Biochemist: The target is peptidyl-tRNA hydrolase from Delphacidae: MDYPWIIKQLALAAVGTIVGYAIGKLAKKTLKNNEEKKQDGEQIDCHIALMINSSLKMGKGKVAAQCGHSVVALMKQTRKVSPHLYEACARGACRMQLYAVDSSDDFKRLKVAANQLSLTNYVVADAGRTQIASGSLTVLGVGPASADVIKQIVAGLPTYK

The starting nanobody is: QVQLQESGGGLVQAGGSLTLSCAVSGLTLSVLLVGWFRQAPGKEREFVAAILVTLGRTYYTDSVKGRFTISRDNAKNTVFLQMNSLKPEDTAVYYCAAATEFDKDKVGILGFYDYWGQGTQVTVSS

Folding the sequences together gives this model.
Amino acid sequence: MDYPWIIKQLALAAVGTIVGYAIGKLAKKTLKNNEEKKQDGEQIDCHIALMINSSLKMGKGKVAAQCGHSVVALMKQTRKVSPHLYEACARGACRMQLYAVDSSDDFKRLKVAANQLSLTNYVVADAGRTQIASGSLTVLGVGPASADVIKQIVAGLPTYK
Amino acid sequence: QVQLQESGGGLVQAGGSLTLSCAVSGLTLSVLLVGWFRQAPGKEREFVAAILVTLGRTYYTDSVKGRFTISRDNAKNTVFLQMNSLKPEDTAVYYCAAATEFDKDKVGILGFYDYWGQGTQVTVSS
Repeated sequence: MDYPWIIKQLALAAVGTIVGYAIGKLAKKTLKNNEEKKQDGEQIDCHIALMINSSLKMGKGKVAAQCGHSVVALMKQTRKVSPHLYEACARGACRMQLYAVDSSDDFKRLKVAANQLSLTNYVVADAGRTQIASGSLTVLGVGPASADVIKQIVAGLPTYK
Repeated sequence: QVQLQESGGGLVQAGGSLTLSCAVSGLTLSVLLVGWFRQAPGKEREFVAAILVTLGRTYYTDSVKGRFTISRDNAKNTVFLQMNSLKPEDTAVYYCAAATEFDKDKVGILGFYDYWGQGTQVTVSS
């Protein structure tokens, strides 16, 4: 399997769709107004917050993997309890934002707050295969939920760089 | 709607202590910031202290730092203002306020707060 060729073809298809695929996608987008008369990205109140335990000083690749674990777990829960939000996330309409939490006490407070708000949430614990201590709590994922509810959790947190 | 009810005001001698309470009820999920303001006779209402609900970060005006402590009891939706080393110039009506937004540069701005209590009188005698 020649993956670089496939990725090149997808990139060229994206460039080449300015006329061809954009017209086909535009026809589907015109027809999509049948089932969704919405502003781009603004009609769905679907937000996920990922709180990263920056006190662990994880490298970017580790952070990305831990965030991935959190999102998968959130989607498994969301499929059961909020199928419309699950579908929004599956098509990329859910907005995700990463936040930094530099205190273990704040991390625990945020988990408690998410539970008190009955928010779909998941805490990733590291399996000990990296340079941080086994069982360390690395990422708290919250949502999908409305922006107003997510704000209750994330107000005052800086974004993760 | 958010409702705020202050209590704990009264008369106290200079150097004494008093604890104010603010009970927050109604649509409490929307409240991100709870603050205390005060208004002395003939003066404009001024900022005293505020607390960011979820993280518990606190903010104080300079004249009360080290003497006043704001805190919260999450289980009871109650915010407290512990006032120690009270001075006659602390005499005022104390108001609890709540905001549905957070901006660290606006915690002392009256217009930033959406809901207000009725106020409780604190009188500090010489």

Structural biologist: Every structure and binding effect here comes from computed models of the complex, with nothing measured.

Biochemist: Numbering sequentially along each chain, what does the nanobody mutation L52F do?

Structural biologist: L52, in CDR2, rests against target A155. With phenylalanine, predicted affinity is much lower. The mutant has no reliable placement on the target, so I can only infer that the ring is too bulky.

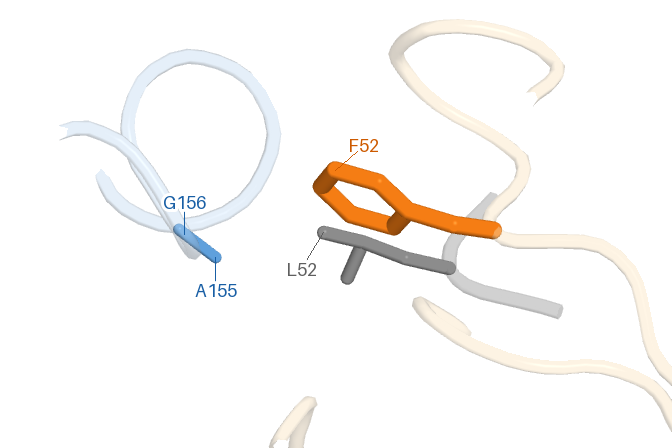
L52F near target A155 and G156, with the old side chain gray, the new one orange and target residues blue. Throughout, dashed lines are the polar contacts of just the one model drawn; the discussion ignores those that don't recur across predictions.

Biochemist: What about S30M with R57T?

Structural biologist: S30, in CDR1, grazes target Q152, while R57, in CDR2, hydrogen-bonds to the backbone of target G156. Computed binding goes down sharply, and the binding geometry becomes uncertain. Threonine may be too short to replace arginine's bond, but either mutation could be responsible.

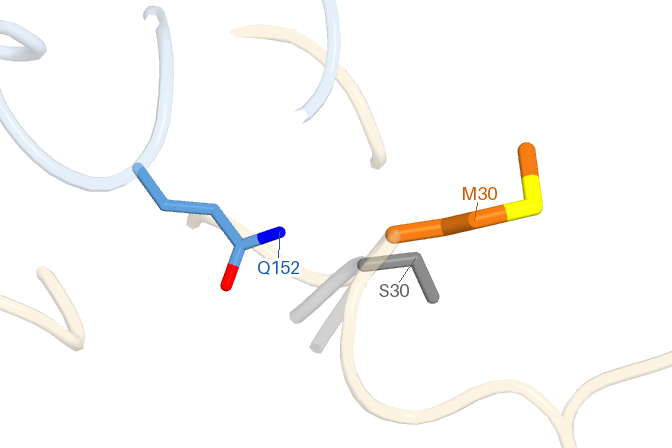
S30M beside target Q152.

Biochemist: And V31T?

Structural biologist: V31, in CDR1, lightly brushes target Q152. The mutation is expected to reduce affinity, and no dependable complex emerges. Threonine swaps a methyl for a hydroxyl, so the position may prefer a nonpolar group, though that faint contact explains little.

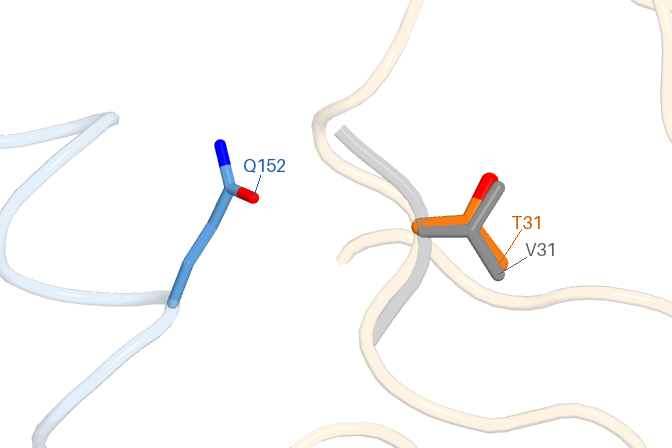
V31T beside target Q152.

Biochemist: How does L32V fare?

Structural biologist: L32, in CDR1, lies against target K151, Q152 and A155. The modelled interaction gets stronger, so L32V enters the parent sequence. Valine keeps those partners, and the nanobody gains contacts elsewhere: V53 meets target Q152, T54 meets target I153, and the T100 backbone hydrogen-bonds to target K151. The shorter side chain probably lets neighboring loops settle closer.

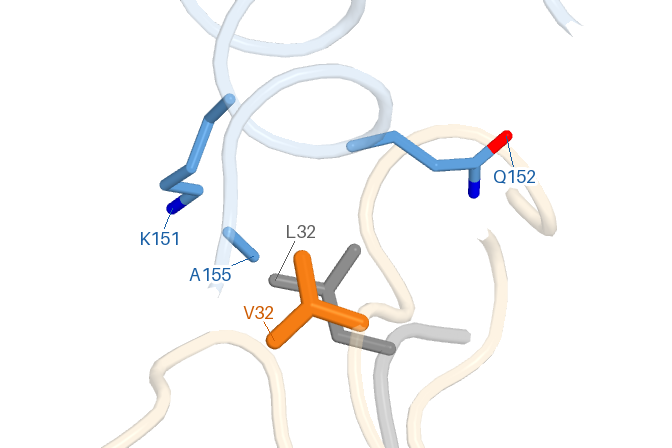
L32V with target K151, Q152 and A155.

Biochemist: What happens with T54Q?

Structural biologist: T54, in CDR2, hydrogen-bonds to the target's Q152 backbone and touches its I153. This mutant is inferior by the score. Glutamine contacts target A113, Q152 and I153 and still bonds to Q152, but the bond to the backbone is gone. A longer side chain may fit poorly so near the target's main chain.

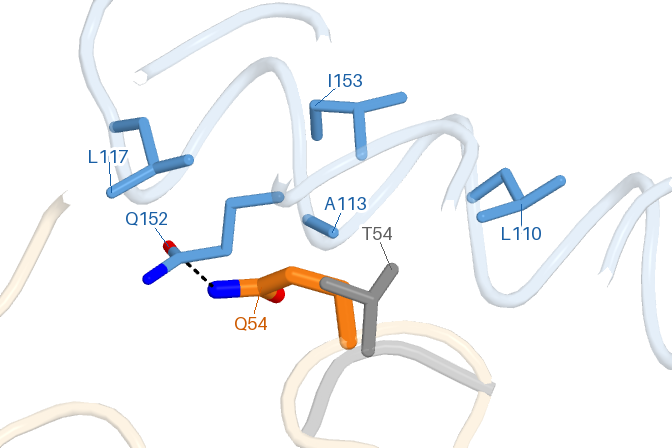
T54Q among target L110, A113, L117, Q152 and I153.

Biochemist: And L55R together with F102N?

Structural biologist: L55, in CDR2, nestles among target D106, L110, G156 and L157, and F102, in CDR3, covers target G156. Predicted affinity is far lower, with no trustworthy arrangement to inspect. Both mutations replace hydrophobic groups with polar ones, which plausibly costs packing, though their effects can't be separated.

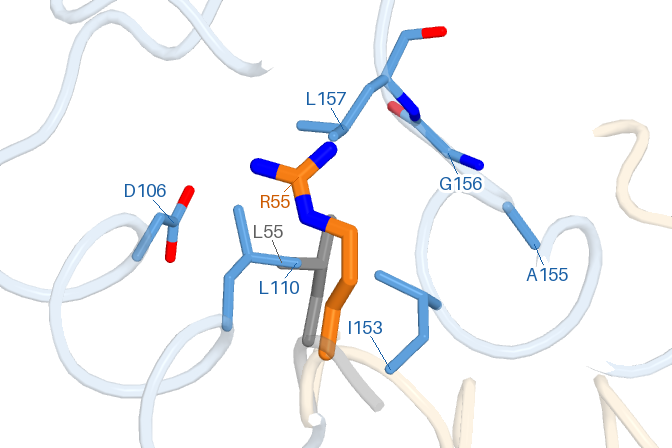
L55R, overlaid on the parent's pose, near target D106, L110, G156 and L157.

Biochemist: What does V34T do?

Structural biologist: V34, in CDR1, makes no consistent contact with the target. Computed binding goes up, and V34T joins L32V in the parent sequence. Threonine has no lasting target partner either, so the contacts don't explain the gain. An indirect effect on loop shape is possible.

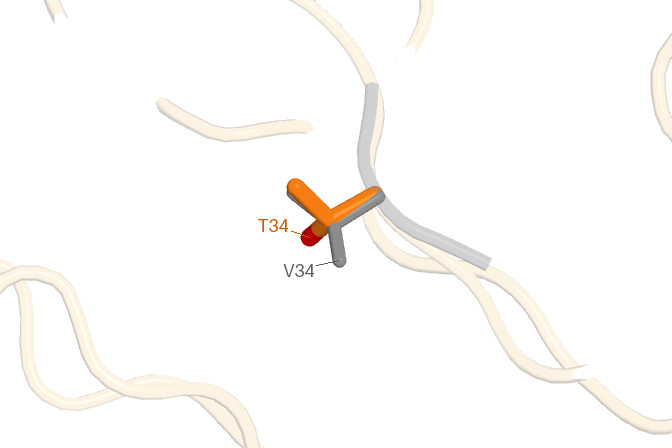
V34T, with the earlier nanobody overlaid on the new pose and no target residue close enough to draw.

Biochemist: How about L110E in the nanobody?

Structural biologist: The nanobody's L110, in CDR3, has no persistent target contact. Predicted affinity is essentially unchanged, so the parent sequence keeps leucine. Glutamate also stays out of the interface, which probably explains why its charge is tolerated.

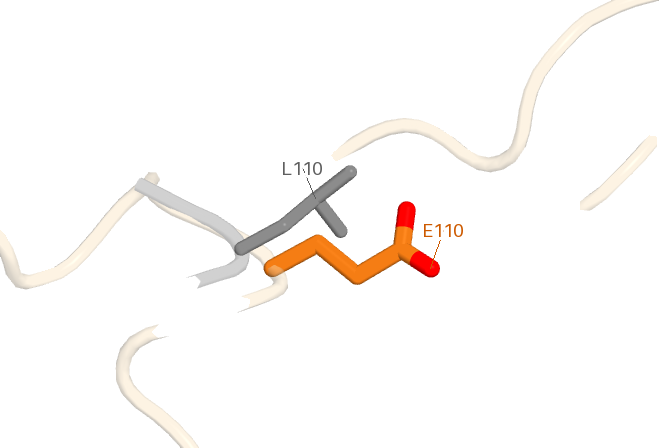
Nanobody L110E, with no target residue within drawing range.

Biochemist: And S30R combined with F102N?

Structural biologist: S30 now skims target D148, and F102 lies over target A155 and G156. The modelled interaction gets much weaker, and the mutant can't be placed with confidence. F102N has appeared in another poor mutant, which makes losing the ring a suspect, but it isn't isolated in either.

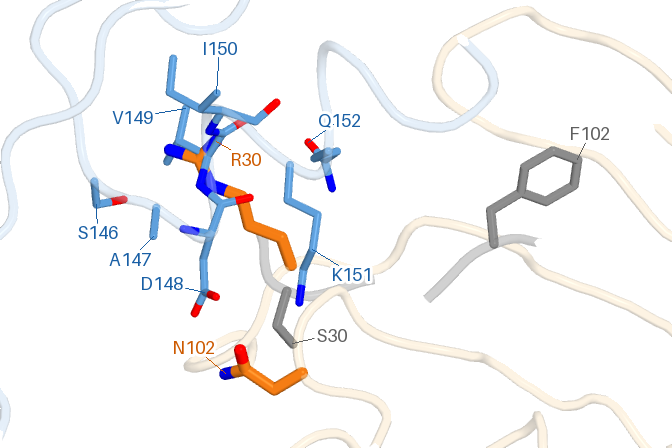
S30R and F102N, overlaid on the parent's pose, with target residues S146 through Q152.

Biochemist: What about T54I?

Structural biologist: In the current parent sequence, T54 touches target L110 and I153 and bonds to the target's Q152 backbone. Isoleucine is expected to reduce affinity greatly. It sits against target A113, Q152 and I153 but has no hydroxyl for the hydrogen bond. Hydrophobic contact apparently can't replace that anchor.

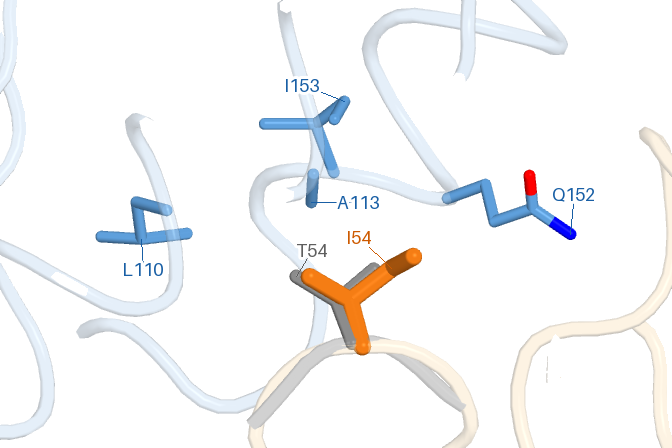
T54I among target L110, A113, Q152 and I153.

Biochemist: How do S30E and T54N behave together?

Structural biologist: S30 just reaches target D148, while T54 has its bond to the target's Q152 backbone and its contacts with target L110 and I153. Computed binding goes down steeply. E30 puts a negative charge beside target D148. N54 keeps threonine's packing partners but bonds to the backbone of target I153 and A155 instead.

The nanobody's L29 gains a backbone hydrogen bond to target Q152, yet V32 and V53 lose touch with that residue, and L55 leaves target G156. Both charge repulsion and a displaced anchor could contribute.

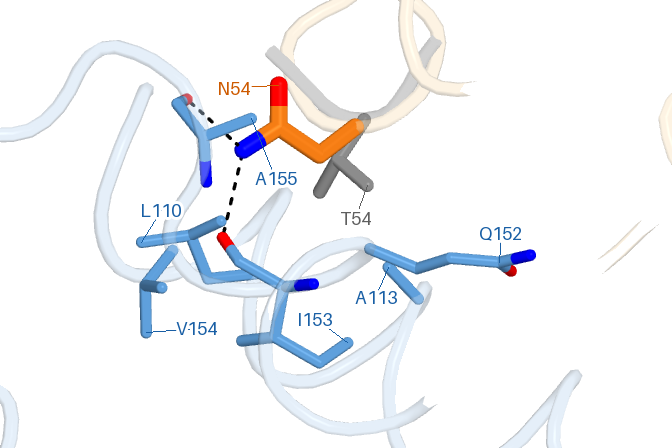
T54N with target L110, Q152, I153 and A155.

Biochemist: And L29Y with S30R?

Structural biologist: L29, in CDR1, leans on target V149, and S30 has only its glancing contact with target D148. Predicted affinity is higher, so both mutations enter the parent sequence. Y29 spreads across target D148 and V149, while R30 lies against D148 and forms a salt bridge with it. A broader ring and a complementary charge both seem to suit this patch, though neither can take sole credit.

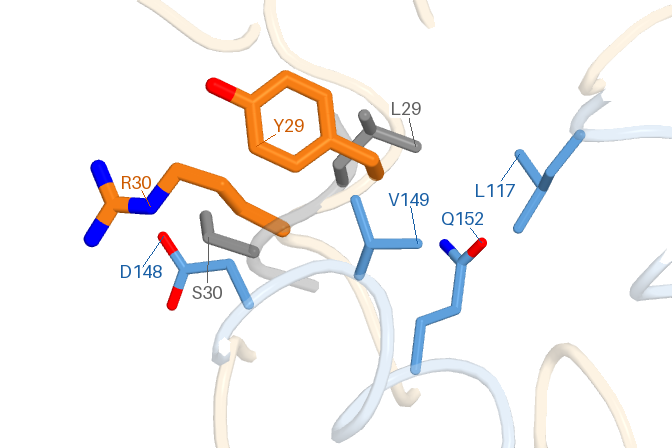
L29Y and S30R near target L117, D148, V149 and Q152.

Biochemist: What does L52V do?

Structural biologist: L52 now makes only marginal contact with target A155 and G156. The mutant is far inferior by the score. Valine presses against A155, but the nanobody's R57 loses its bond to the target's G156 backbone. Since larger phenylalanine also fares badly, leucine's particular shape may help position CDR2.

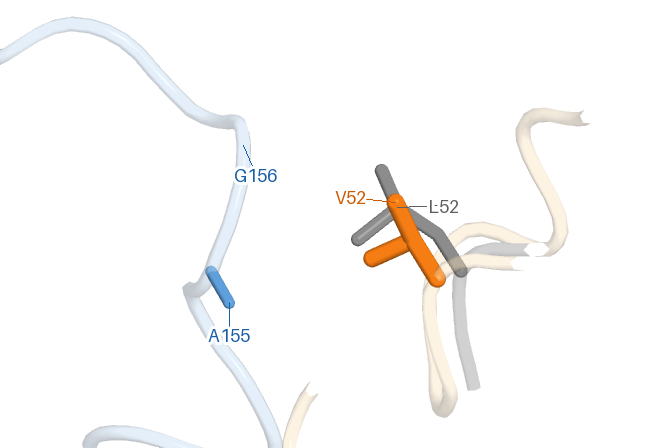
L52V beside target A155 and G156.

Biochemist: How about T28H?

Structural biologist: T28, in CDR1, hydrogen-bonds through its backbone to target Q152. Computed binding stays about level, and threonine is retained. Histidine makes the same bond, and the nanobody's L52 settles against target A155. A main-chain contact presumably depends little on the side chain.

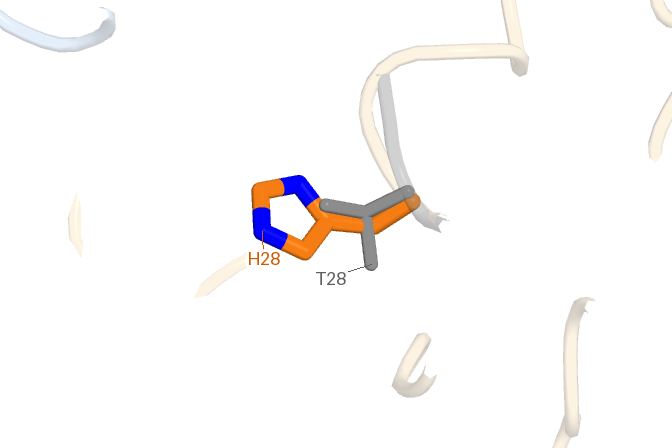
T28H, with no target residue near enough to be shown.

Biochemist: And L52G with T100E?

Structural biologist: L52 grazes target A155 and G156, and T100, in CDR3, bonds through its backbone to target K151. The modelled interaction gets far weaker, leaving no reliable view of the contacts. Glycine may remove support for CDR2, consistent with the other L52 mutants, but T100E could also contribute.

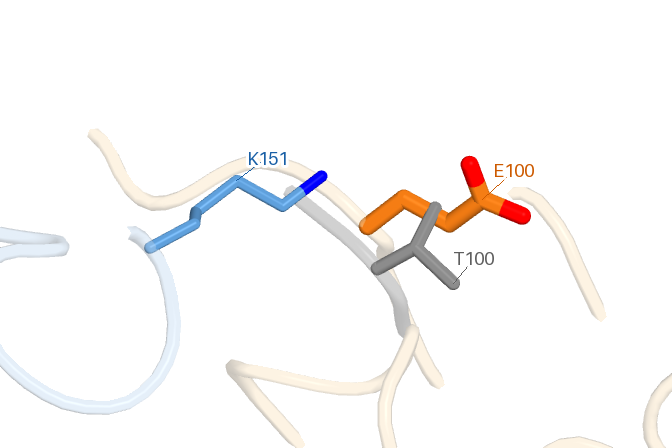
T100E beside target K151.

Biochemist: Which design comes out best overall?

Structural biologist: The one carrying L29Y, S30R, L32V and V34T. Its predicted affinity is much higher than the starting nanobody's, and its interface is modelled with confidence. Its sequence is: QVQLQESGGGLVQAGGSLTLSCAVSGLTYRVVLTGWFRQAPGKEREFVAAILVTLGRTYYTDSVKGRFTISRDNAKNTVFLQMNSLKPEDTAVYYCAAATEFDKDKVGILGFYDYWGQGTQVTVSS

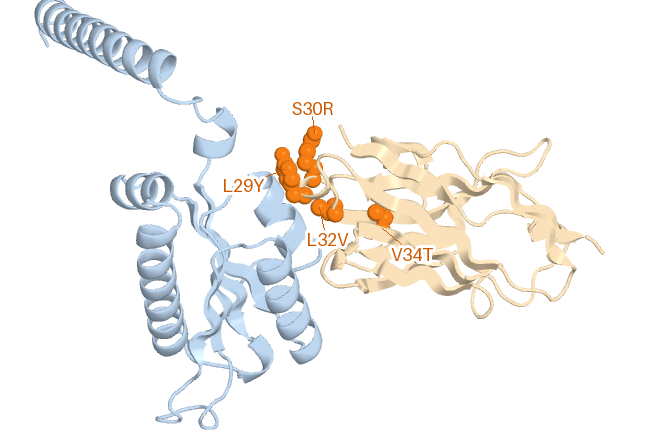
The whole final complex, with the target pale blue, the nanobody pale orange and side chains that differ from the start as orange spheres.

Biochemist: So what does this target want from a binder?

Structural biologist: The predictions favor a close fit along the target's D148 to I153 helical stretch and the following A155 to L157 loop, extending to its D106, L110 and A113.

In CDR1, they favor Y29 paired with positively charged R30 near target D148, and compact V32 against target K151, Q152 and A155. The backbones of nanobody T28 and V31 hold target Q152. T34 is also preferred, for reasons that remain unclear.

In CDR2, they favor leucine at 52 and a small hydroxyl-bearing residue, threonine, at 54 to bond to the target's Q152 backbone. The best model also keeps hydrophobic L55 against target L110 and L157, and long, cationic R57 bridging target D106 and the G156 backbone.

In CDR3, the T100 backbone and acidic E101 engage target K151, while aromatic F102 covers target A155 and G156. Support for nanobody positions 55, 57, 100 and 102 comes only from contacts and paired mutations, and for 101 from contacts alone.

The predictions argue against resizing nanobody L52, replacing T54 or making V31 polar. More tentatively, they discourage putting an acid beside target D148 or exchanging the nanobody's L55 and F102 for polar residues.